# Single and Paired Edits to an Antibody Fv against a Bacterial Phosphoribosylglycinamide Formyltransferase

## The sequences and the site

The target was a bacterial protein annotated as phosphoribosylglycinamide formyltransferase, and the chain used may be only one domain of it.

Target sequence: MTAKEYVKILLAKEGITLKELARIASENSSKKFTLDGLSHKMRLGTLRFEDFELFAKILGYEIDLKKVSDE

The binder was an antibody Fv, with a heavy chain (HC) and a light chain (LC), each numbered sequentially from its first residue.

Starting design: VH: QVQLVQSGAEVKKPGSSVKVSCKASGYTFTDYIMHWVRQAPGQGLEWIGYIPIEDGDTEYNQKFKDKATITADESTNTAYMELSSLRSEDTAVYYCARGDIGFDYWGQGTLVTVSS VL: DIQMTQSPSTLSASVGDRVTITCSASSSVLLIHWYQQKPGKAPKLLIYTTNRLQSGVPARFSGSGSGTEFTLTISSLQPDDFATYYCHQPSSSSSTFGQGTKVEVK

Here is the predicted structure of the unmutated complex.
């Protein structure tokens, strides 16, 4: 699953548009996000992990890594 | 290697003005916001304002709206902050900082001393 | 404007101590950042987005909290950790810092 797919799923679950995500991210960080800029990065697969961490926080999620157990 | 290099220390008289520079290197200058932060001697950090380099749509802390003017020159990768009508209370170290999620790179600081 | 209040203002500690610094916001904020500053140096980003360690920051540092209450914890204080720490609420129109917490040698 790509970062684009995760962002789309979380936006749908929370009922938030990509445009609104960009607005909230800009208001809560020291950099600027635009709808066009985010759409472009998602399409090209150039979304940074740090940006995704911020988006997850905005949407009310924590990113957690589960260690895969050996049999 | 991201680097922010600021102009040297300044000693100014009350009522004068000062322009501090911050030269950026090691990244695409127009992709980021430049912030300015001050720290009076022995005091904490105080946010002054920022400039998004690409569009130039500056924003200021209300406290500094009539004190500070933030500009940038894309051709020299340099941001500027001018302080007007200096008073002794404006004595501080002034930092530029690159805005990412947080302030990930800072200039070395510029001491501005305002004294009679 | 959102006021950020740190507690304590000064903390005396020994190497090996668990250190906890709190940051209280006057109204709910989504997230905060933490900075470390040593005398004569610029601040250094330590923790971003409440609990994410900046690259090169030792694992003994951690951040937590939500709403109006946030904490920075140093699990076992090291000599390099004597410094002043600032919390930061980022806002595109009214970014504010806490007043700082100085961690000094006991």
């Amino acid at each position: 699953m790509t970062a684009k797919e995760y962002v789309k799923i979380l936006l749908a679950k929370e009922g938030i548009t990509l445009k609104e995500l960009a607005r909230i991210a800009s208001e809560n960080s020291s950099k600027k996000f635009t709808l066009d800029g985010l759409s472009h990065k998602m399409r090209l697969g150039t979304l940074r992990f740090e940006d995704f961490e911020l988006f997850a926080k905005i949407l009310g999620y924590e990113i957690d890594l589960k260690k895969v157990s050996d049999e | 290697q991201v680097q922010l290099v600021q102009s040297g220390a300044e000693v100014k008289k009350p009522g004068s003005s000062v322009k501090v520079s911050c030269k950026a290197s090691g990244y695409t200058f127009t992709d980021y916001i430049m912030h300015w932060v001050r720290q009076a001697p022995g005091q904490g950090l105080e946010w002054i304002g920022y400039i998004p380099i690409e569009d130039g749509d500056t924003e200021y802390n209300q406290k500094f709206k009539d004190k500070a003017t933030i500009t940038a020159d894309e051709s020299t990768n340099t941001a500027y902050m001018e302080l007007s009508s200096l008073r002794s209370e404006d004595t501080a170290v002034y930092y530029c900082a690159r805005g990412d999620i947080g302030f990930d790179y800072w200039g070395q600081g510029t001491l501005v001393t305002v004294s009679s | 404007d959102i006021q950020m209040t740190q507690s304590p203002s000064t903390l005396s500690a020994s190497v090996g101590d668990r250190v906890t610094i709190t940051c209280s916001a006057s109204s709910s904020v989504l997230l905060i950042h933490w900075y470390q500053q040593k005398p004569g140096k610029a601040p250094k980003l330590l923790i971003y987005t409440t609990n994410r360690l900046q690259s090169g920051v030792p694992a003994r540092f951690s951040g937590s909290g939500s709403g109006t209450e946030f904490t920075l914890t140093i699990s076992s204080l090291q000599p390099d950790d004597f410094a002043t720490y600032y919390c930061h609420q980022p806002s595109s129109s009214s970014s504010t810092f806490g007043q700082g917490t100085k961690v000094e040698v006991k």

The site on the target combined two helical stretches with the loop that follows the first. Helical residues S26, E27 and N28 led into the loop residues S29, S30, K31 and K32. Beside them lay R48, and then a helix presenting F49, E50, D51, E53, L54, K57 and I58. The surface was therefore strongly charged, with basic and acidic side chains close together and only small greasy patches at L54 and I58.

In the starting design, the heavy chain covered the serine and lysine loop, while the light chain covered N28 and the second helix. Structures and outcomes alike were computed from models and interface scores; nothing was measured by experiment. Each round applied one or two edits to the best design so far, called the reference.

## Round 1: LC S92G

The first edit was at LC S92, in CDR-L3. Its backbone hydrogen-bonded to the backbone of target E27, and its side chain rested against the same residue. Glycine removes that side chain.

Predicted binding was essentially unchanged, and the reference was kept. In the model, G92 retained the backbone hydrogen bond to E27 and lost only the side-chain contact. The serine side chain probably contributed little here.

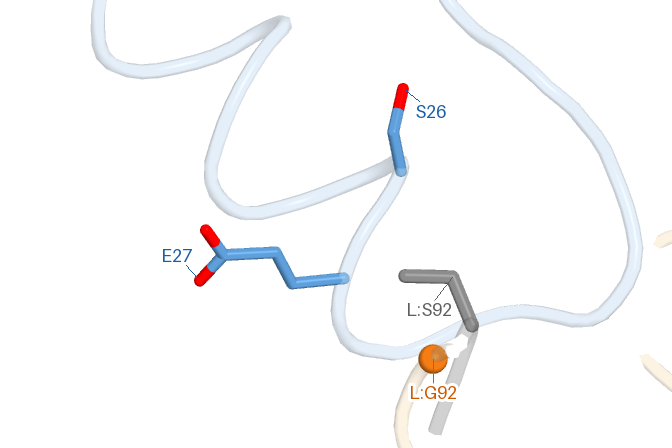
LC S92G beside target residues S26 and E27, with the old side chain in gray, the new one in orange and the target's residues in blue. In every panel, a dashed line is a polar contact in that particular model; the description keeps to bonds found in a majority of the models.

## Round 2: HC D100Y

HC D100, in CDR-H3, held a central place. Its backbone paired with those of S30 and K31, and its carboxylate formed salt bridges with K31 and R48, although the like charge of D51 was nearby. The edit replaced it with tyrosine, which is large, aromatic and uncharged.

The variant was predicted to be a far weaker binder, so D100 stayed. The model could not settle on a reliable placement for Y100, and its new contacts cannot be read. A likely reason is the loss of a negative charge between two basic residues, perhaps made worse by the added bulk.

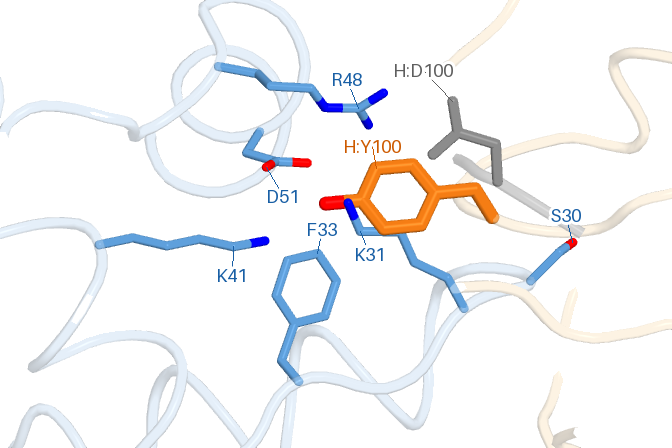
HC D100Y, with the variant laid onto the earlier design's pose, near target residues S30, K31, R48 and D51.

## Round 3: HC F103L/LC L31I

Two edits were made together. HC F103, in CDR-H3, lay against S30, and LC L31, in CDR-L1, lay against K57. Both replacements were aliphatic: leucine at HC 103 and isoleucine at LC 31.

The pair was expected to be a stronger binder, and both edits were carried forward into a new reference. L103 made only slight contact with S30, whereas I31 reached N28 and L54 as well as K57. LC T49 also gained contact with L54, while LC Y48 lost its hydrogen bond and packing to E53. The wider greasy contact of I31 may have helped, but the two edits were not separated.

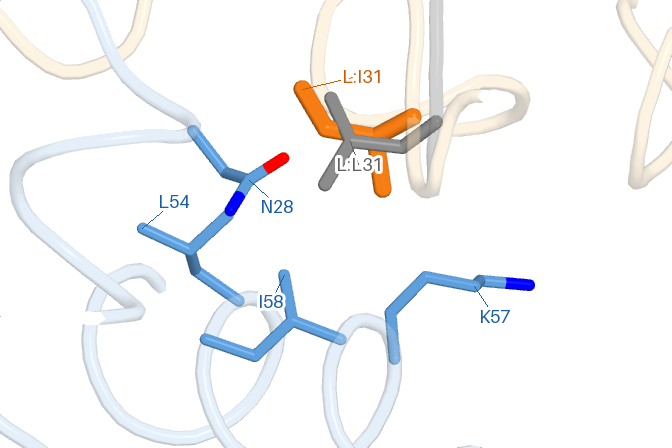
LC L31I near target residues N28, L54, K57 and I58.

## Round 4: LC Y48F

LC Y48 is a framework residue beside CDR-L2. In the new reference its ring lay against E50, and its hydroxyl no longer bonded to E53. Phenylalanine keeps the ring and drops the hydroxyl.

By the model, the variant was about as likely to bind as the reference, which was retained. F48 kept the contact with E50. With no hydrogen bond left to lose, removing the hydroxyl probably cost little.

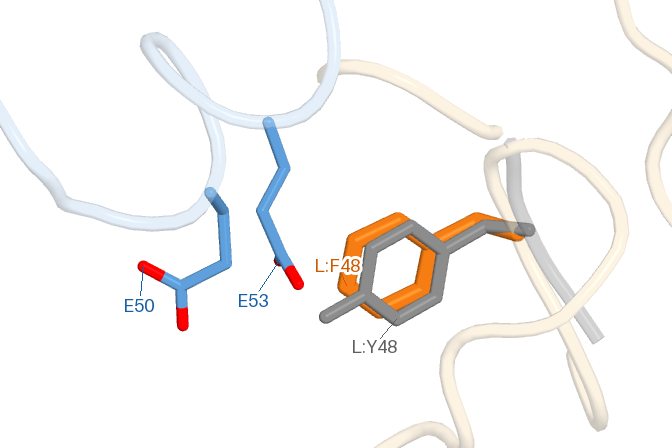
LC Y48F near target residues E50 and E53.

## Round 5: HC D57Q/HC I101L

This round paired two heavy-chain edits. D57, in CDR-H2, formed a salt bridge with K32. I101, in CDR-H3, hydrogen-bonded to S30 through its backbone and packed its side chain against E50 and L54. Glutamine replaced the aspartate, and leucine replaced the isoleucine.

Predicted affinity decreased, and neither edit was kept. Q57 had only marginal contact with K32, and L101 still covered E50 and L54 but lost the backbone hydrogen bonds to S30. Losing a charge opposite a lysine is a plausible cost, though the share of each edit is unknown.

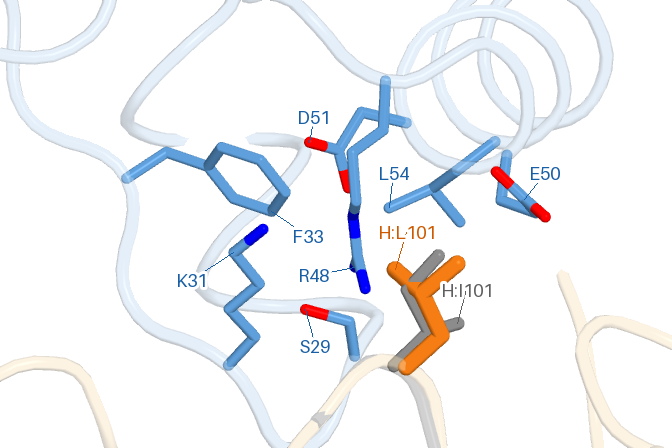
HC I101L near target residues S29, K31, E50 and L54.

## Round 6: HC P52M/LC S91W

HC P52, in CDR-H2, sat at the edge of K32, and LC S91, in CDR-L3, made slight contact with E27. Both were exchanged for larger residues, methionine and tryptophan.

The double variant was less likely to bind, by the model, and the reference stood. This happened even though contact increased: M52 packed against K32, W91 covered E27 and N28, and HC Y50 gained a hydrogen bond to K32. The listed contacts do not explain the result.

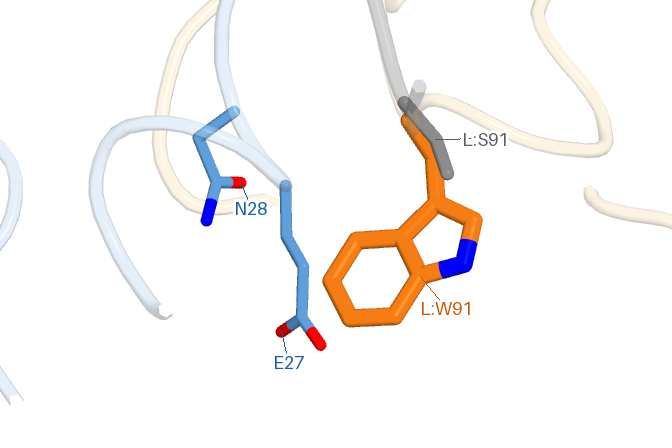
LC S91W near target residues E27 and N28.

## Round 7: HC I33A

HC I33, in CDR-H1, placed its greasy side chain against K31 and K32. Alanine cuts that side chain back to a single methyl group.

The edit was predicted to stabilize the complex, and A33 joined L103 and LC I31 in the reference. A33 itself touched S30 and K31 only lightly. HC D55, already in a salt bridge with K32, now packed against that lysine too. The smaller residue may have left room for this closer approach.

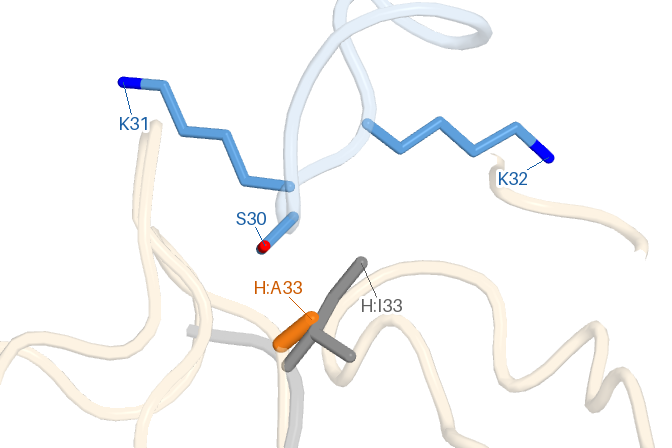
HC I33A near target residues S30, K31 and K32.

## Round 8: HC A33K/HC G99I

The new A33 was changed to lysine, and G99, in CDR-H3, to isoleucine. Both original residues had only light contact with S30 and K31.

Predicted binding was greatly reduced, and both edits were dropped. No trustworthy position emerged for either new side chain. A lysine facing K31 and K32 would bring like charges together, and isoleucine adds bulk where there had been no side chain. Either could be responsible.

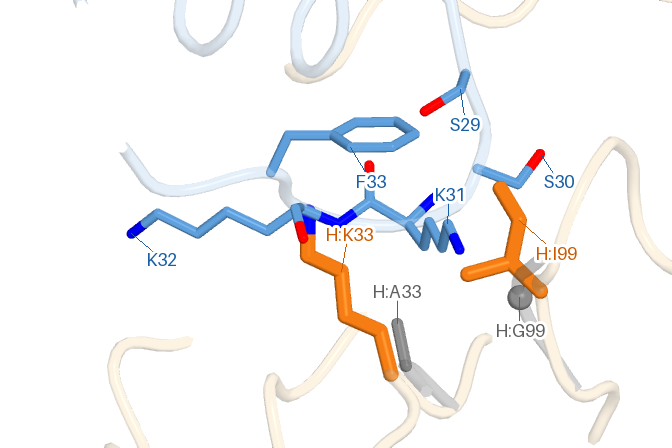
HC A33K and HC G99I, with the variant laid onto the earlier design's pose, near target residues S30, K31 and K32.

## Round 9: LC L30I/LC Y48N

LC L30, in CDR-L1, packed against N28, K57 and I58, and LC Y48 still covered E50. The edits introduced isoleucine and asparagine.

No meaningful change in affinity was predicted, and the reference was not replaced. I30 kept N28 and I58 but lost K57, and N48 had no lasting contact with the target. In exchange, the backbone of LC T49 and the residue LC N51 each gained a hydrogen bond to K57. These gains may have offset the losses.

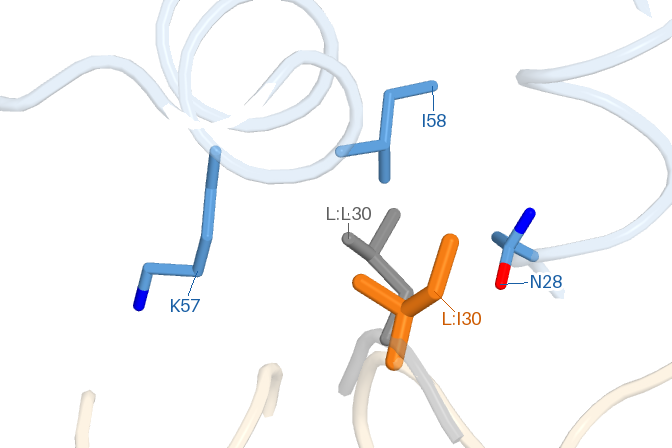
LC L30I near target residues N28, K57 and I58.

## Round 10: HC D100S/LC S92V

HC D100 was edited again, this time to serine, with its salt bridges to K31 and R48 intact in the reference. LC S92, which now only skimmed S26 and E27, became valine.

The pair was expected to be a weaker binder, and D100 and S92 were both retained. S100 kept the backbone bonds to S30 and K31 and hydrogen-bonded to R48 and E50, while V92 packed against S26. The likely weakness is that serine, though polar, carries no charge to pair with K31 and R48.

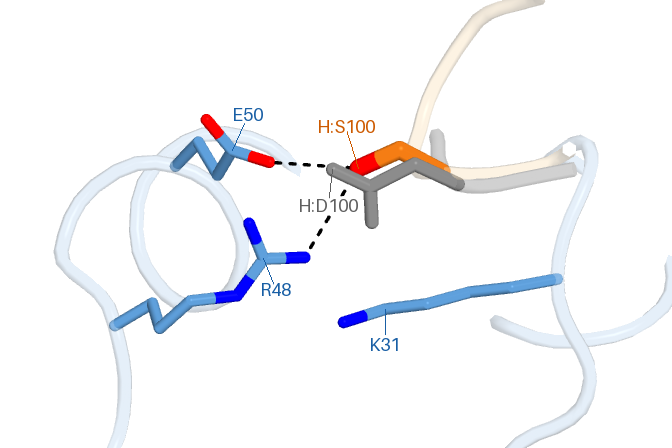
HC D100S near target residues K31, R48 and E50.

## Round 11: HC D100G

Here D100 was changed alone, to glycine, which removed the whole side chain that had bridged K31 and R48.

The edit was predicted to destabilize the complex severely, and the aspartate remained. G100 preserved the backbone bonds to S30 and K31, so those alone were not enough. Other contacts also went: a backbone hydrogen bond from HC I101 to S30, the packing of HC L103 on S30, and that of LC L30 on I58. Loss of the acidic group is the simplest explanation.

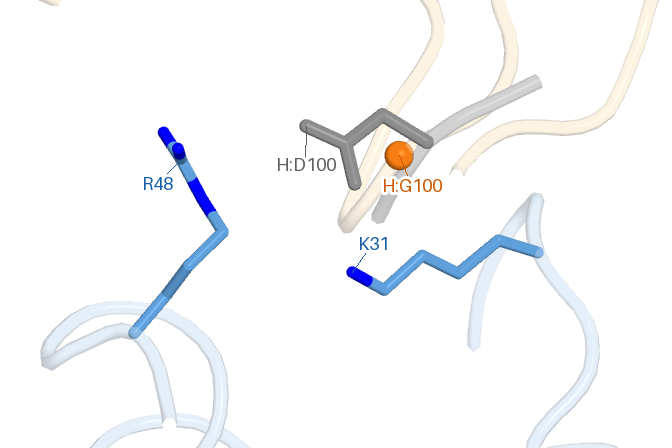
HC D100G near target residues K31 and R48.

## Round 12: HC G99T/LC L30Y

G99 was edited to threonine, at a position lightly touching S30 and K31. LC L30, packed on N28, K57 and I58, became tyrosine.

Predicted affinity fell sharply, leaving the reference in place. Neither new residue could be placed with confidence. Both edits added size, which may not have been accommodated, but the round does not show which one mattered.

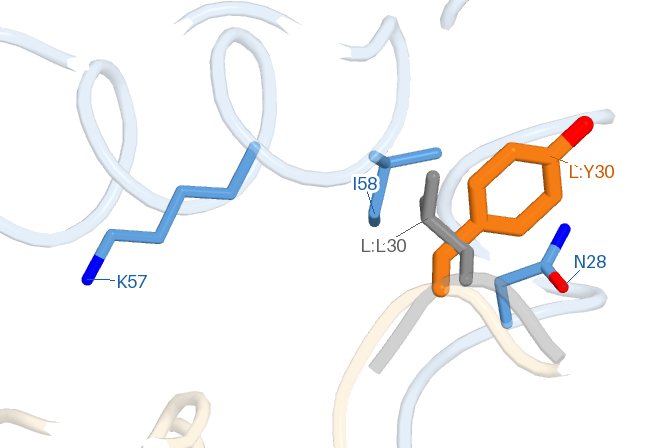
LC L30Y near target residues N28, K57 and I58.

## Round 13: HC A33E

A33, lightly touching S30 and K31, was changed to glutamate, whose charge is opposite to that of the neighbouring lysines.

The variant was nonetheless predicted to bind less well, and alanine was kept. E33 packed against K31, but D55 lost its packing on K32 and the backbone of I101 lost a hydrogen bond to S30. The larger side chain may have disturbed neighbours that were already well placed.

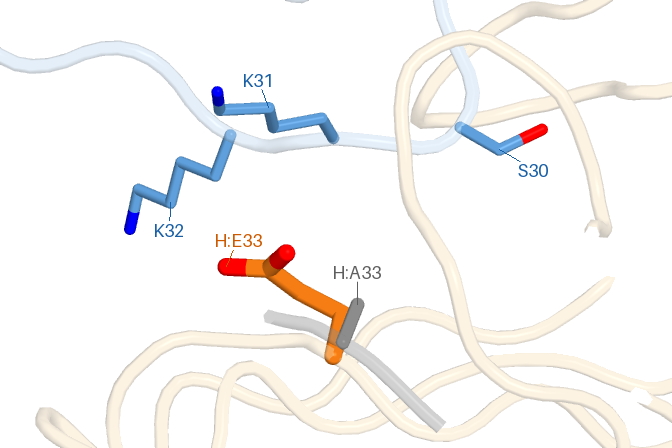
HC A33E near target residues S30, K31 and K32.

## Round 14: HC D100Q/LC H88N

D100, with its salt bridges to K31 and R48, was replaced by glutamine. LC H88, in CDR-L3 and at the margin of S30, became asparagine.

By the model, this pair was much less likely to bind, and both original residues stayed. No dependable placement was obtained for either replacement. Glutamine is polar but neutral, so the missing charge is again a reasonable suspect, with the part played by H88N unresolved.

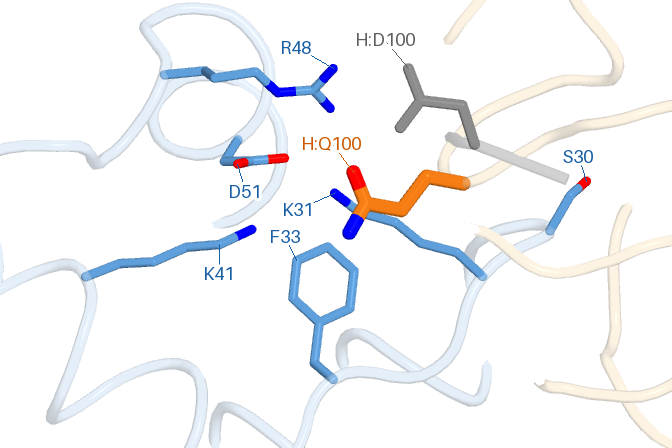
HC D100Q, with the variant laid onto the earlier design's pose, near target residues S30, K31, R48 and D51.

## Round 15: HC G102L/LC L30I

G102, in CDR-H3 and just touching S30, was changed to leucine. LC L30 was again changed to isoleucine.

The complex was predicted to be strongly destabilized, and neither edit was adopted. L102 still only brushed S30, and I30 kept N28 and I58 but not K57. LC S92 gained hydrogen bonds and packing at S26, yet D55 lost its packing on K32, I101 a backbone hydrogen bond to S30, and Y48 its contact with E50. Since L30I had been tolerated alongside Y48N, the bulk added at G102 is the likelier cause.

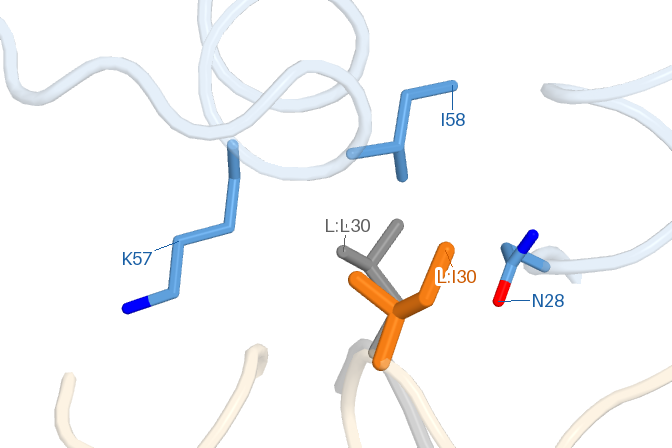
LC L30I near target residues N28, K57 and I58.

## The final design

The best design was the reference set in Round 7, carrying HC I33A, HC F103L and LC L31I. It was predicted to be a far stronger binder than the starting design.

Final design: VH: QVQLVQSGAEVKKPGSSVKVSCKASGYTFTDYAMHWVRQAPGQGLEWIGYIPIEDGDTEYNQKFKDKATITADESTNTAYMELSSLRSEDTAVYYCARGDIGLDYWGQGTLVTVSS VL: DIQMTQSPSTLSASVGDRVTITCSASSSVLIIHWYQQKPGKAPKLLIYTTNRLQSGVPARFSGSGSGTEFTLTISSLQPDDFATYYCHQPSSSSSTFGQGTKVEVK

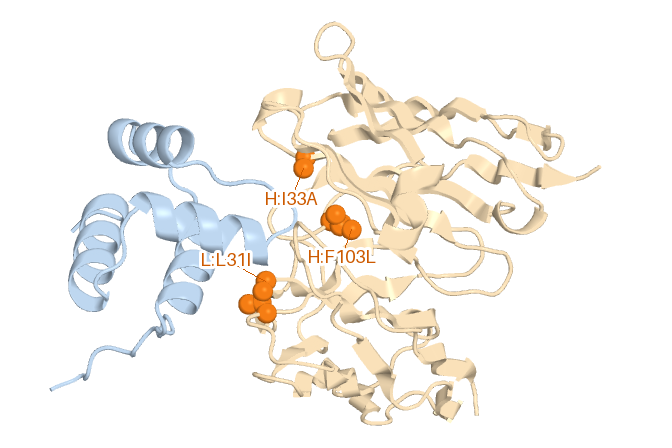
The whole final complex, with the target in pale blue, the binder in pale orange and the side chains that differ from the start shown as orange spheres.

## What this target wants from a binder

The predictions favoured an acidic residue at HC 100, facing K31 and R48. Tyrosine and glycine alone, and serine and glutamine in pairs, were all predicted to weaken binding, even where the backbone bonds to S30 and K31 survived. HC D55 and D57 extended the same logic to K32, although D57 was tested only together with I101L.

At HC 33 they favoured a small, neutral residue. Alanine was preferred to isoleucine, and glutamate was predicted to be weaker despite its suitable charge. Lysine also fared badly, though only alongside G99I. HC G99 and G102 seemed best left as glycine, a tentative lesson because every edit there had a partner.

On the light chain, aliphatic residues at 30 and 31 suited the surface formed by N28, L54, K57 and I58. Position 48 tolerated the loss of its hydroxyl, and S92 the loss of its side chain, so neither looked decisive. The modelled interface also kept HC H35 on S30 and LC R52 in a salt bridge with E53, but neither was tested.

What to avoid, on these predictions, is neutralizing the acid at HC 100, crowding the loop around S30 to K32, and assuming that more contact means tighter binding.